# Substitutions in an antibody Fv against a putative gamma-glutamylcyclotransferase

A helical phenylalanine, set among charged loops, marked the site on the target, a putative gamma-glutamylcyclotransferase. All structures and binding changes described here were computed, and none was measured.

Target sequence: MTHLFTYGSLMFEDVWNRLVKGNYLSQKATLNGYARRSVKEDEYPVIFQADELVEGVVYYDINEEDMVILDTFEGEYYERKEVELLVKDELIRACVYVLKEKHFDIIDPKPWSEALFATEGIKRFLANYKGFA

Starting Fv: VH: DVQLQESGPSLVKPSQTLSLTCSVTGDSITRPYWSWIRKFPGNRLEYMGYVSKRGKAHYNPSLKSRISITRDTSKNQYYLDLNSVTTEDTATYYCANGASSYWGQGTLVTVSA VL: DIVLTQSPATLSVTPGNSVSLSCRASQSIYSFFHWYQQKSHESPRLLIKYTRLRDSGIPSRFSGSGSGTDFTLSINSVETEDFGMYFCQQSYDDSGTFGGGTKLEIK

Predicted starting complex, target first:
């Protein structure tokens, strides 16, 4: 059972529910020590270590079957790391998908906008989504 | 190992188009980003631009009106075209991968009447 | 326009001593900052990427620090193979600006 911090497309039910089979509780959470940026010519973001904050959503107690699905969805560009999150003033341990250093050339330095993704980017993301099967 | 090699003319006349090829071995041009950089006499480097994994180009604004970067995935090559050159475009031209970990050896292009 | 100003222009050092090279950006570029070495008749070589990360195969005597507008390359115990030009670069925008360079030479 693993808690997972999400910060991009996985925060949205239209994406999350297409991937995982289980139902999981979720809360807003803050990850310190990371920066979130867009991917060049794509709709989704990445995070990497930096002196910044990332606001996102933690999903609780994800089973191993769904973690395999999520690892497959994230693919070769990401690694899963353990982090501490701030949730309603409490520290909670979770995992997060972080961009591998060898792939940093895909980062767009401009911040990723959750609001723009929610209104327009998600449509393009889902239209181009190839899935994992 | 990834290797990059520039090729093209070493002499170009003013007002002509400078055209260079970068041949890539050891990696596919469809995955990472691929760039052109030049070094002027006097040790000044200038980033020129790159072509993305989707084949779109991004240019240094100072060159945007004259530069074109394209690729041919079947040949595993990407290209630089610089239009309307002047003697101020005399430089050593390098190709490099997007992470800048791998560079070609560079090719000197002289613009002279 | 983002301008990178390197200092000093020339740095003379006896092998075995340590040095620091400075690069200042005209505006915040966060961590999108890189250091390169170029020796005579060679292509540039990436040393440090994203302020602090050594590229593969770069000796541990090279380290990077800074953030925002002020960046430093440190070379502990300079070796004779380290002499040459050092350039900083920002990748925050499409201009990809390089600094004017610092020449590291033997004292």
């Amino acid at each position: 059972m693993t808690h997972l911090f999400t910060y991009g497309s996985l925060m949205f039910e239209d994406v999350w529910n297409r991937l995982v089979k289980g139902n999981y509780l979720s809360q807003k959470a803050t990850l310190n020590g990371y920066a979130r940026r867009s991917v060049k010519e794509d709709e989704y973001p990445v995070i990497f270590q930096a002196d910044e904050l990332v606001e996102g959503v933690v999903y609780y107690d994800i089973n191993e079957e769904d973690m395999v699905i999520l690892d497959t969805f994230e693919g070769e560009y990401y690694e899963r790391k353990e982090v501490e999150l701030l949730v309603k003033d409490e520290l909670i341990r979770a995992c997060v998908y972080v961009l591998k250093e060898k792939h940093f050339d895909i980062i767009d330095p401009k911040p990723w906008s959750e609001a723009l993704f929610a209104t327009e980017g998600i449509k393009r993301f889902l239209a181009n989504y190839k899935g994992f099967a | 190992d990834v290797q990059l090699q520039e090729s093209g003319p070493s002499l170009v006349k003013p007002s002509q188009t400078l055209s260079l090829t970068c041949s890539v071995t050891g990696d596919s041009i469809t995955r990472p980003y691929w760039s052109w950089i030049r070094k002027f006499p006097g040790n000044r480097l200038e980033y020129m631009g790159y072509v993305s994994k989707r084949g779109k180009a991004h240019y240094n604004p100072s060159l945007k009106s004259r530069i074109s970067i394209t690729r041919d995935t079947s040949k595993n090559q990407y290209y630089l075209d610089l239009n309307s050159v002047t003697t101020e475009d005399t430089a050593t031209y390098y190709c490099a991968n997007g992470a800048s970990s791998y560079w070609g050896q560079g090719t000197l292009v002289t613009v002279s009447a | 326009d983002i301008v990178l100003t390197q200092s000093p222009a020339t740095l003379s050092v006896t092998p075995g001593n340590s040095v620091s090279l400075s690069c200042r950006a005209s505006q915040s570029i966060y961590s999108f900052f890189h250091w390169y070495q170029q020796k005579s008749h060679e292509s540039p070589r990436l040393l440090i990427k994203y302020t602090r990360l050594r590229d593969s195969g770069i000796p541990s005597r090279f380290s990077g620090s800074g953030s925002g507008t002020d960046f430093t390359l440190s070379i502990n115990s300079v070796e004779t193979e380290d002499f040459g030009m050092y350039f900083c670069q920002q990748s925050y925008d499409d201009s990809g600006t390089f600094g004017g360079g610092t020449k590291l030479e033997i004292k």

Numbering is sequential along each chain. H: and L: mark the antibody's heavy and light chains, and target residues carry no prefix. At the start, the light chain met Phe104, Arg37, Ile107 and Pro109, while the heavy chain covered Lys40, Glu41, Asp105 and Ile106. Each step modified the running best and was compared with it.

## Step 1: L:F32Y

L:F32Y added a hydroxyl to a CDR-L1 ring that lay against Arg37, Ile107 and Pro109. It was predicted to diminish binding sharply and was dropped. The variant could not be placed reliably on the target, so its contacts were unknown. The hydroxyl may have lacked room or a polar partner.

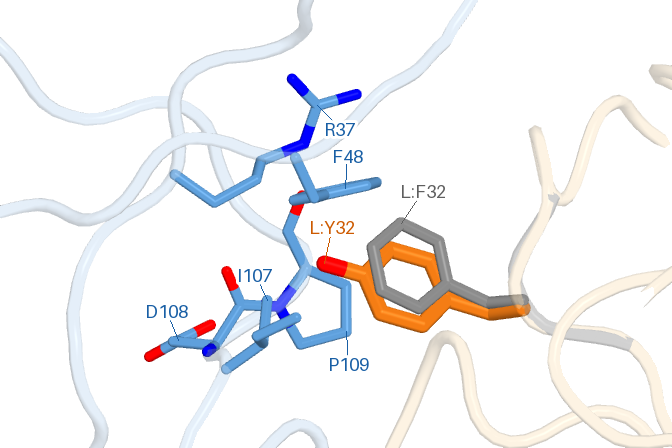
L:F32Y laid onto the earlier pose near Arg37, Ile107 and Pro109, with the old side chain gray, the new one orange and target residues blue. These views use one predicted model apiece and draw its polar contacts as dashes; the discussion ignores those that don't recur across predictions.

## Step 2: H:P32R and H:Y33F

In CDR-H1, H:Pro32 grazed Asp105, and H:Tyr33 rested against Lys40, Asp105 and Ile106. Together, the substitutions were predicted to boost binding, and the variant became the running best. H:Arg32 remained marginal, while H:Phe33 kept the ring's partners and added a backbone hydrogen bond to Asp105. Elsewhere, H:Lys53 bonded to Tyr77 and L:Lys49 formed a salt bridge with Glu101. The hydroxyl appeared dispensable, although neither substitution could be credited alone.

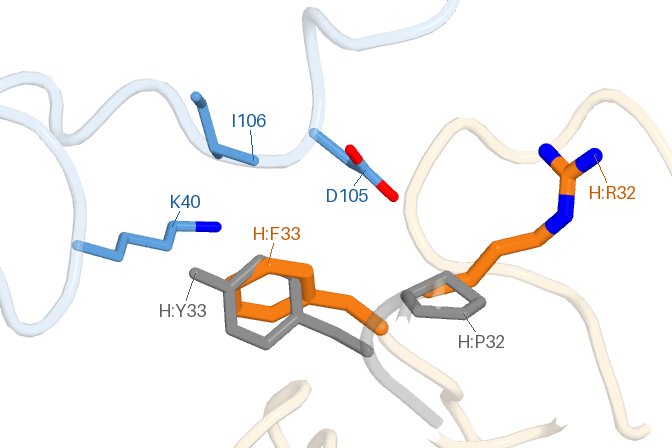
H:P32R and H:Y33F with Lys40, Asp105 and Ile106.

## Step 3: H:K56N

H:Lys56 in CDR-H2 lay against Glu41 without forming a salt bridge. A predicted boost in binding followed its replacement by asparagine, which was carried forward. H:Asn56 and H:His58 both hydrogen-bonded to Glu41, although H:Phe33 lost its backbone bond. The shorter amide probably presented a donor to the carboxylate better than the flexible lysine had.

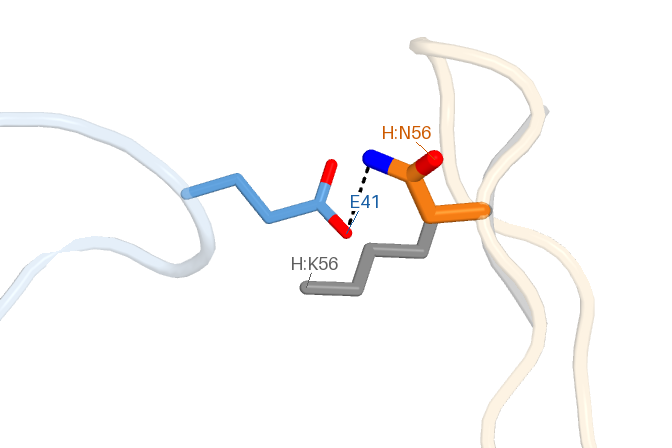
H:K56N with Glu41.

## Step 4: L:Y50L, L:R52E and L:Y92W

L:Tyr50 in CDR-L2 contacted Phe104 and hydrogen-bonded to its backbone, L:Arg52 had no consistent partner, and L:Tyr92 in CDR-L3 rested on Pro109. The combination was predicted to diminish binding and was discarded. L:Leu50 reached Phe48 and Phe104 but lacked the hydrogen bond, L:Glu52 stayed unengaged, and L:Trp92 retained Pro109. Losing the tyrosine at L:50 was a plausible, though unisolated, cause.

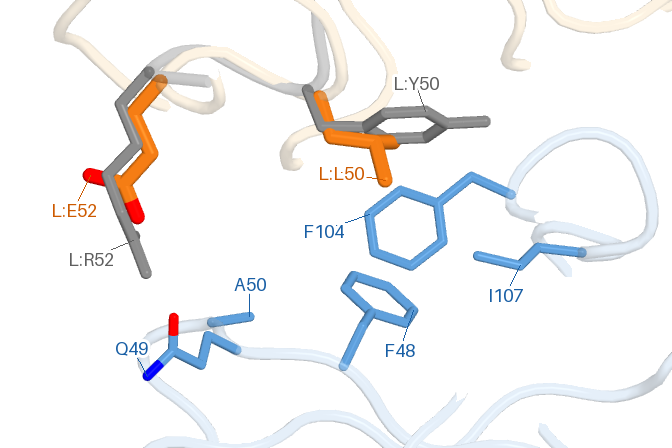
L:Y50L and L:R52E with Phe48, Ala50 and Phe104.

## Step 5: H:N56R, L:Y30E and L:G96K

H:Asn56 was bonded to Glu41, L:Tyr30 in CDR-L1 only brushed Arg37 and Glu52, and L:Gly96 in CDR-L3 made no lasting contact. These substitutions were predicted to boost binding, and all were kept. L:Glu30 formed a salt bridge with Arg37, H:Arg32 bonded to the Lys102 backbone, and H:Phe33 regained its bond to Asp105. These additions may have outweighed H:Arg56 nearly losing Glu41 and L:Lys96 approaching the similarly charged Lys40.

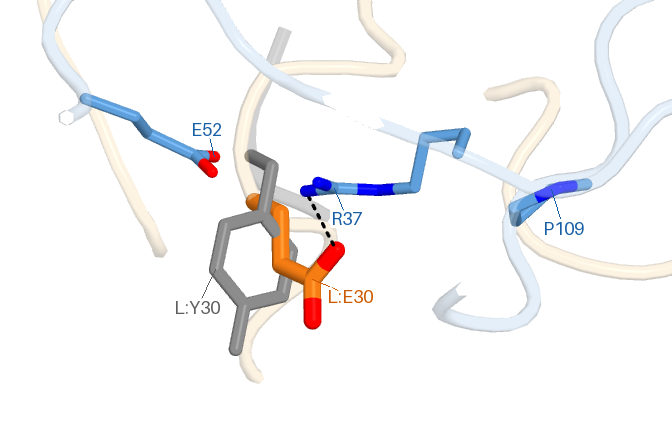
L:Y30E with Arg37, Glu52 and Pro109.

## Step 6: H:G98K and L:F32L

H:Gly98 in CDR-H3 skimmed Asp105, and L:Phe32 spanned Arg37, Ile107 and Pro109. The pair was predicted to diminish binding and was not retained. H:Lys98 hydrogen-bonded to Asp105 and Ile107, but L:Leu32 kept only Pro109, with which L:Tyr92 lost contact. Together with step 1, this suggested that the patch suited a full, nonpolar ring at L:32, although the lysine could also have contributed.

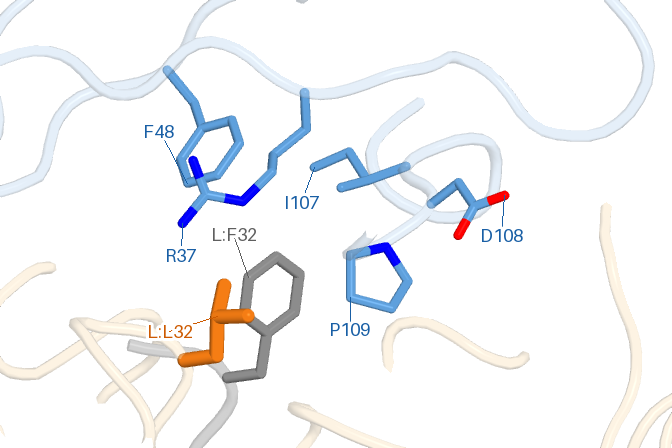
L:F32L with Arg37, Phe48, Ile107 and Pro109.

## Step 7: L:K49Q and L:K96E

The framework residue L:Lys49 lay along Phe104 and paired with Glu101, while L:Lys96 sat near Lys40. The substitutions were predicted to diminish binding greatly, leaving the running best in place. L:Gln49 made only faint contact with Glu101 and Phe104, and L:Glu96 found no partner despite its charge complementing Lys40. Loss of the L:49 salt bridge and packing was the likelier cause, though it was not tested alone.

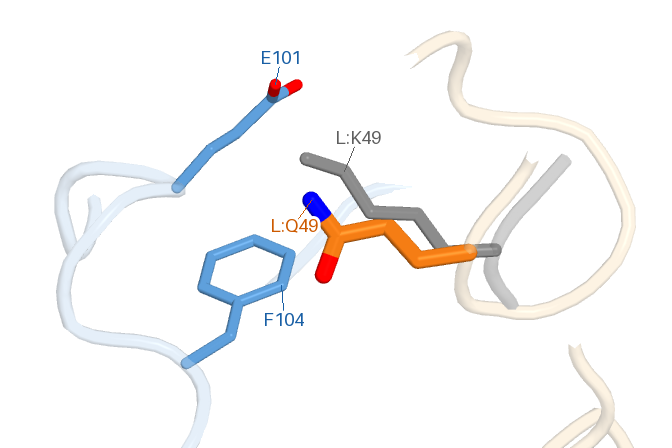
L:K49Q with Glu101 and Phe104.

## Step 8: H:S52L, L:S31D and L:Y50H

H:Ser52 in CDR-H2 hydrogen-bonded to Glu41, L:Ser31 in CDR-L1 grazed Phe48 and Ala50, and L:Tyr50 now covered Phe48, Phe104 and Ile107. Predicted binding diminished, and the set was dropped. H:Leu52 lay against Lys40 and Glu41 without the serine's bond, L:Asp31 was unengaged, and L:His50 held only Phe104. The smaller ring probably covered the hydrophobic patch less well, but any of the substitutions could have contributed.

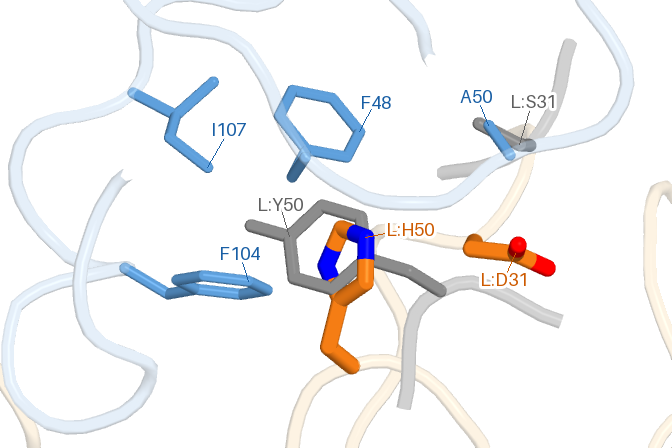
L:Y50H and L:S31D with Phe48, Ala50, Phe104 and Ile107.

## Step 9: H:K53R and H:G98D

H:Lys53 in CDR-H2 bonded to Tyr77 and leaned on Ile106, while H:Gly98 hardly reached Asp105. The pair was predicted to leave binding essentially unchanged and was not adopted. H:Arg53 preserved the lysine's contacts and added packing against Tyr77, and H:Asp98 stayed peripheral. Either long, basic side chain apparently served at H:53.

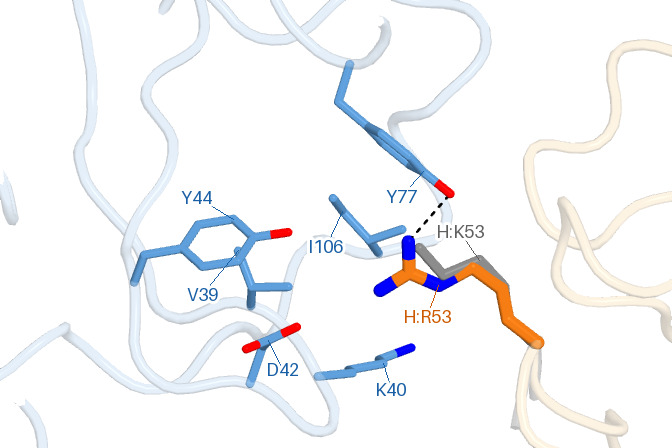
H:K53R with Lys40, Asp42, Tyr77 and Ile106.

## Step 10: H:A99V

H:A99V enlarged a CDR-H3 residue in glancing contact with Asp105. It was predicted to diminish binding and was set aside. Valine engaged Asp105 no better, while L:Lys49 lost Phe104 and L:Leu53 lost Gln49. The branched side chain may have shifted the fit indirectly, since the local contacts offered no explanation.

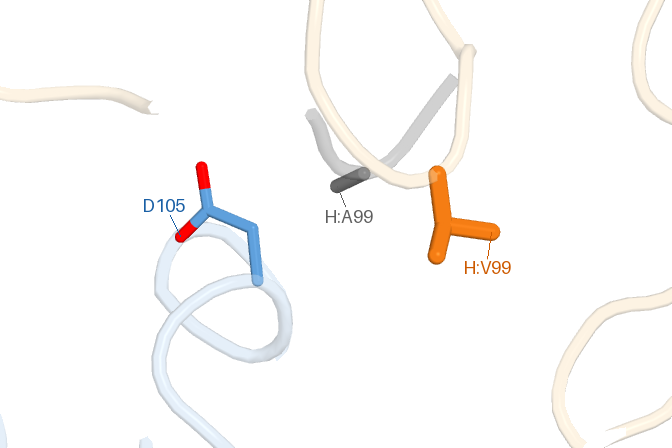
H:A99V with Asp105.

## Step 11: H:R32K, H:A99G and L:R52H

H:Arg32 bonded to the Lys102 backbone, while H:Ala99 and L:Arg52 lightly touched Asp105 and Asp51, respectively. Binding was predicted to diminish, so none of the substitutions was kept. H:Lys32 and L:His52 had no regular partners, H:Gly99 remained marginal, and H:Phe33 lost both its packing and its bond with Asp105. A looser hold on that helix was a possible cause.

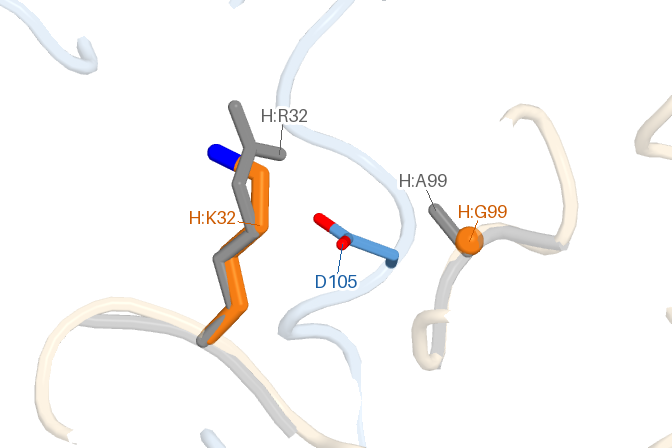
H:R32K and H:A99G with Asp105, the old binder laid onto the new pose.

## Step 12: H:H58W, L:S31W and L:Y92R

H:His58 in CDR-H2 now only brushed Glu41, L:Ser31 grazed Phe48 and Ala50, and L:Tyr92 rested on Pro109. This variant was predicted to diminish binding and was discarded. H:Trp58 was unengaged, L:Arg92 kept Pro109, and L:Trp31 spread over Ala50, Asp51 and Glu52, hydrogen-bonding to the last. However, L:Phe32 lost Ile107 and H:Arg31 lost its salt bridge with Glu76. The added bulk may have gained peripheral contact at the expense of the central fit.

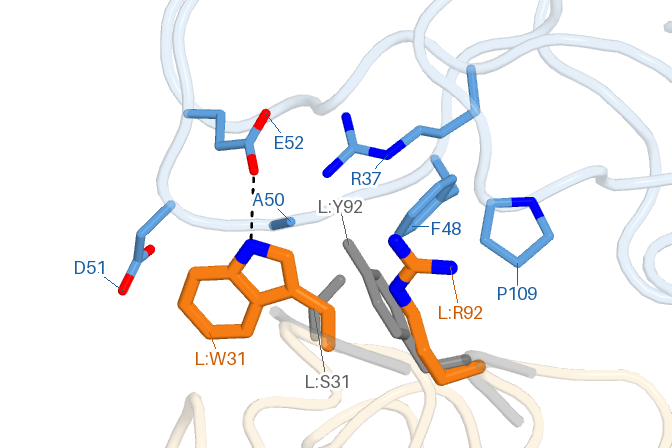
L:S31W and L:Y92R with Ala50, Asp51, Glu52 and Pro109.

## Step 13: H:R31E and H:H58T

H:Arg31 in CDR-H1 formed a salt bridge with Glu76, and H:His58 lay at the edge of Glu41. The pair was predicted to boost binding and became the running best. H:Glu31 placed a negative charge near Glu76, H:Thr58 made no consistent contact, and H:Tyr50 settled against Lys40. The contacts explained the gain poorly, although the smaller threonine may have made room for that tyrosine.

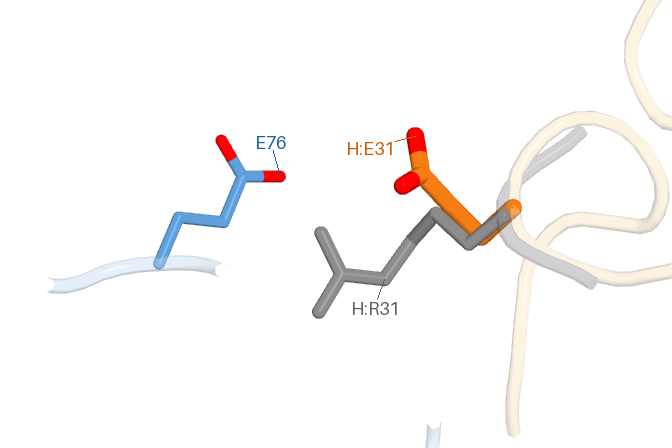
H:R31E with Glu76.

## Step 14: L:L53I and L:R54L

In CDR-L2, L:Leu53 lay against Gln49 and Phe104, and L:Arg54 skimmed Glu101. No appreciable change in binding was predicted, and the running best stood. Both replacements reproduced the earlier contacts, suggesting that L:53 accepted either aliphatic shape and that the charge at L:54 mattered little.

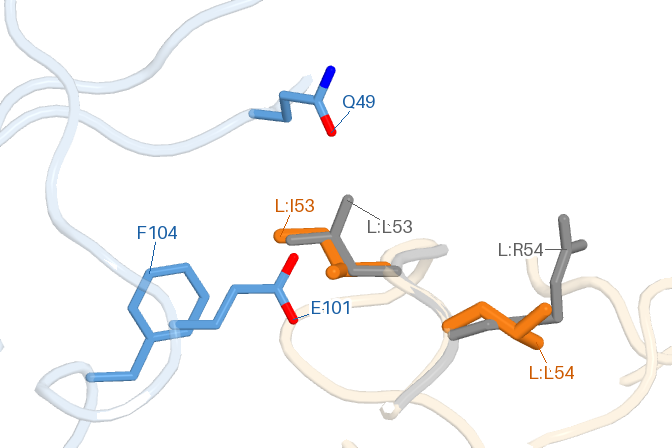
L:L53I and L:R54L with Gln49, Glu101 and Phe104.

## Final design

The best design, from step 13, carried H:R31E, H:P32R, H:Y33F, H:K56R (by way of asparagine), H:H58T, L:Y30E and L:G96K. Its interface was modelled with confidence, and it was predicted to bind far better than the starting Fv.

Final Fv: VH: DVQLQESGPSLVKPSQTLSLTCSVTGDSITERFWSWIRKFPGNRLEYMGYVSKRGRATYNPSLKSRISITRDTSKNQYYLDLNSVTTEDTATYYCANGASSYWGQGTLVTVSA VL: DIVLTQSPATLSVTPGNSVSLSCRASQSIESFFHWYQQKSHESPRLLIKYTRLRDSGIPSRFSGSGSGTDFTLSINSVETEDFGMYFCQQSYDDSKTFGGGTKLEIK

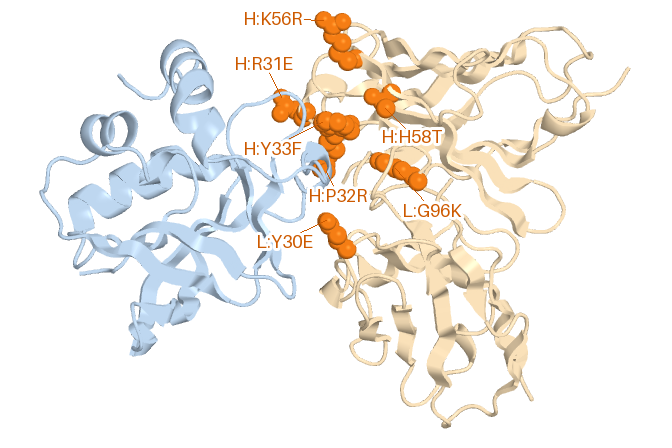
The final complex, with the target pale blue, the binder pale orange and side chains that differ from the start shown as orange spheres.

## What the predictions favored

The predictions favored aromatic coverage of the patch formed by Phe48, Phe104, Ile107 and Pro109, using phenylalanine at L:32 and tyrosine at L:50. L:Tyr92 and an aliphatic residue at L:53 bordered this patch. Complementary charges flanked it, with L:Lys49 pairing with Glu101 and L:Glu30 with Arg37.

On the heavy chain, the favored design placed H:Phe33 across Lys40, Asp105 and Ile106, with H:Tyr50 also against Lys40. H:Ser52 and H:Arg54 hydrogen-bonded to Glu41, and a long, basic residue at H:53 reached Tyr77. The salt bridge to Glu76 appeared dispensable, so charge pairing alone was an unreliable guide.

The clearest substitutions to avoid were tyrosine at L:32 and valine at H:99, each tested alone. Smaller side chains at L:32 or L:50 and loss of the L:49 lysine also accompanied weaker predicted binding, but only in combination with other substitutions.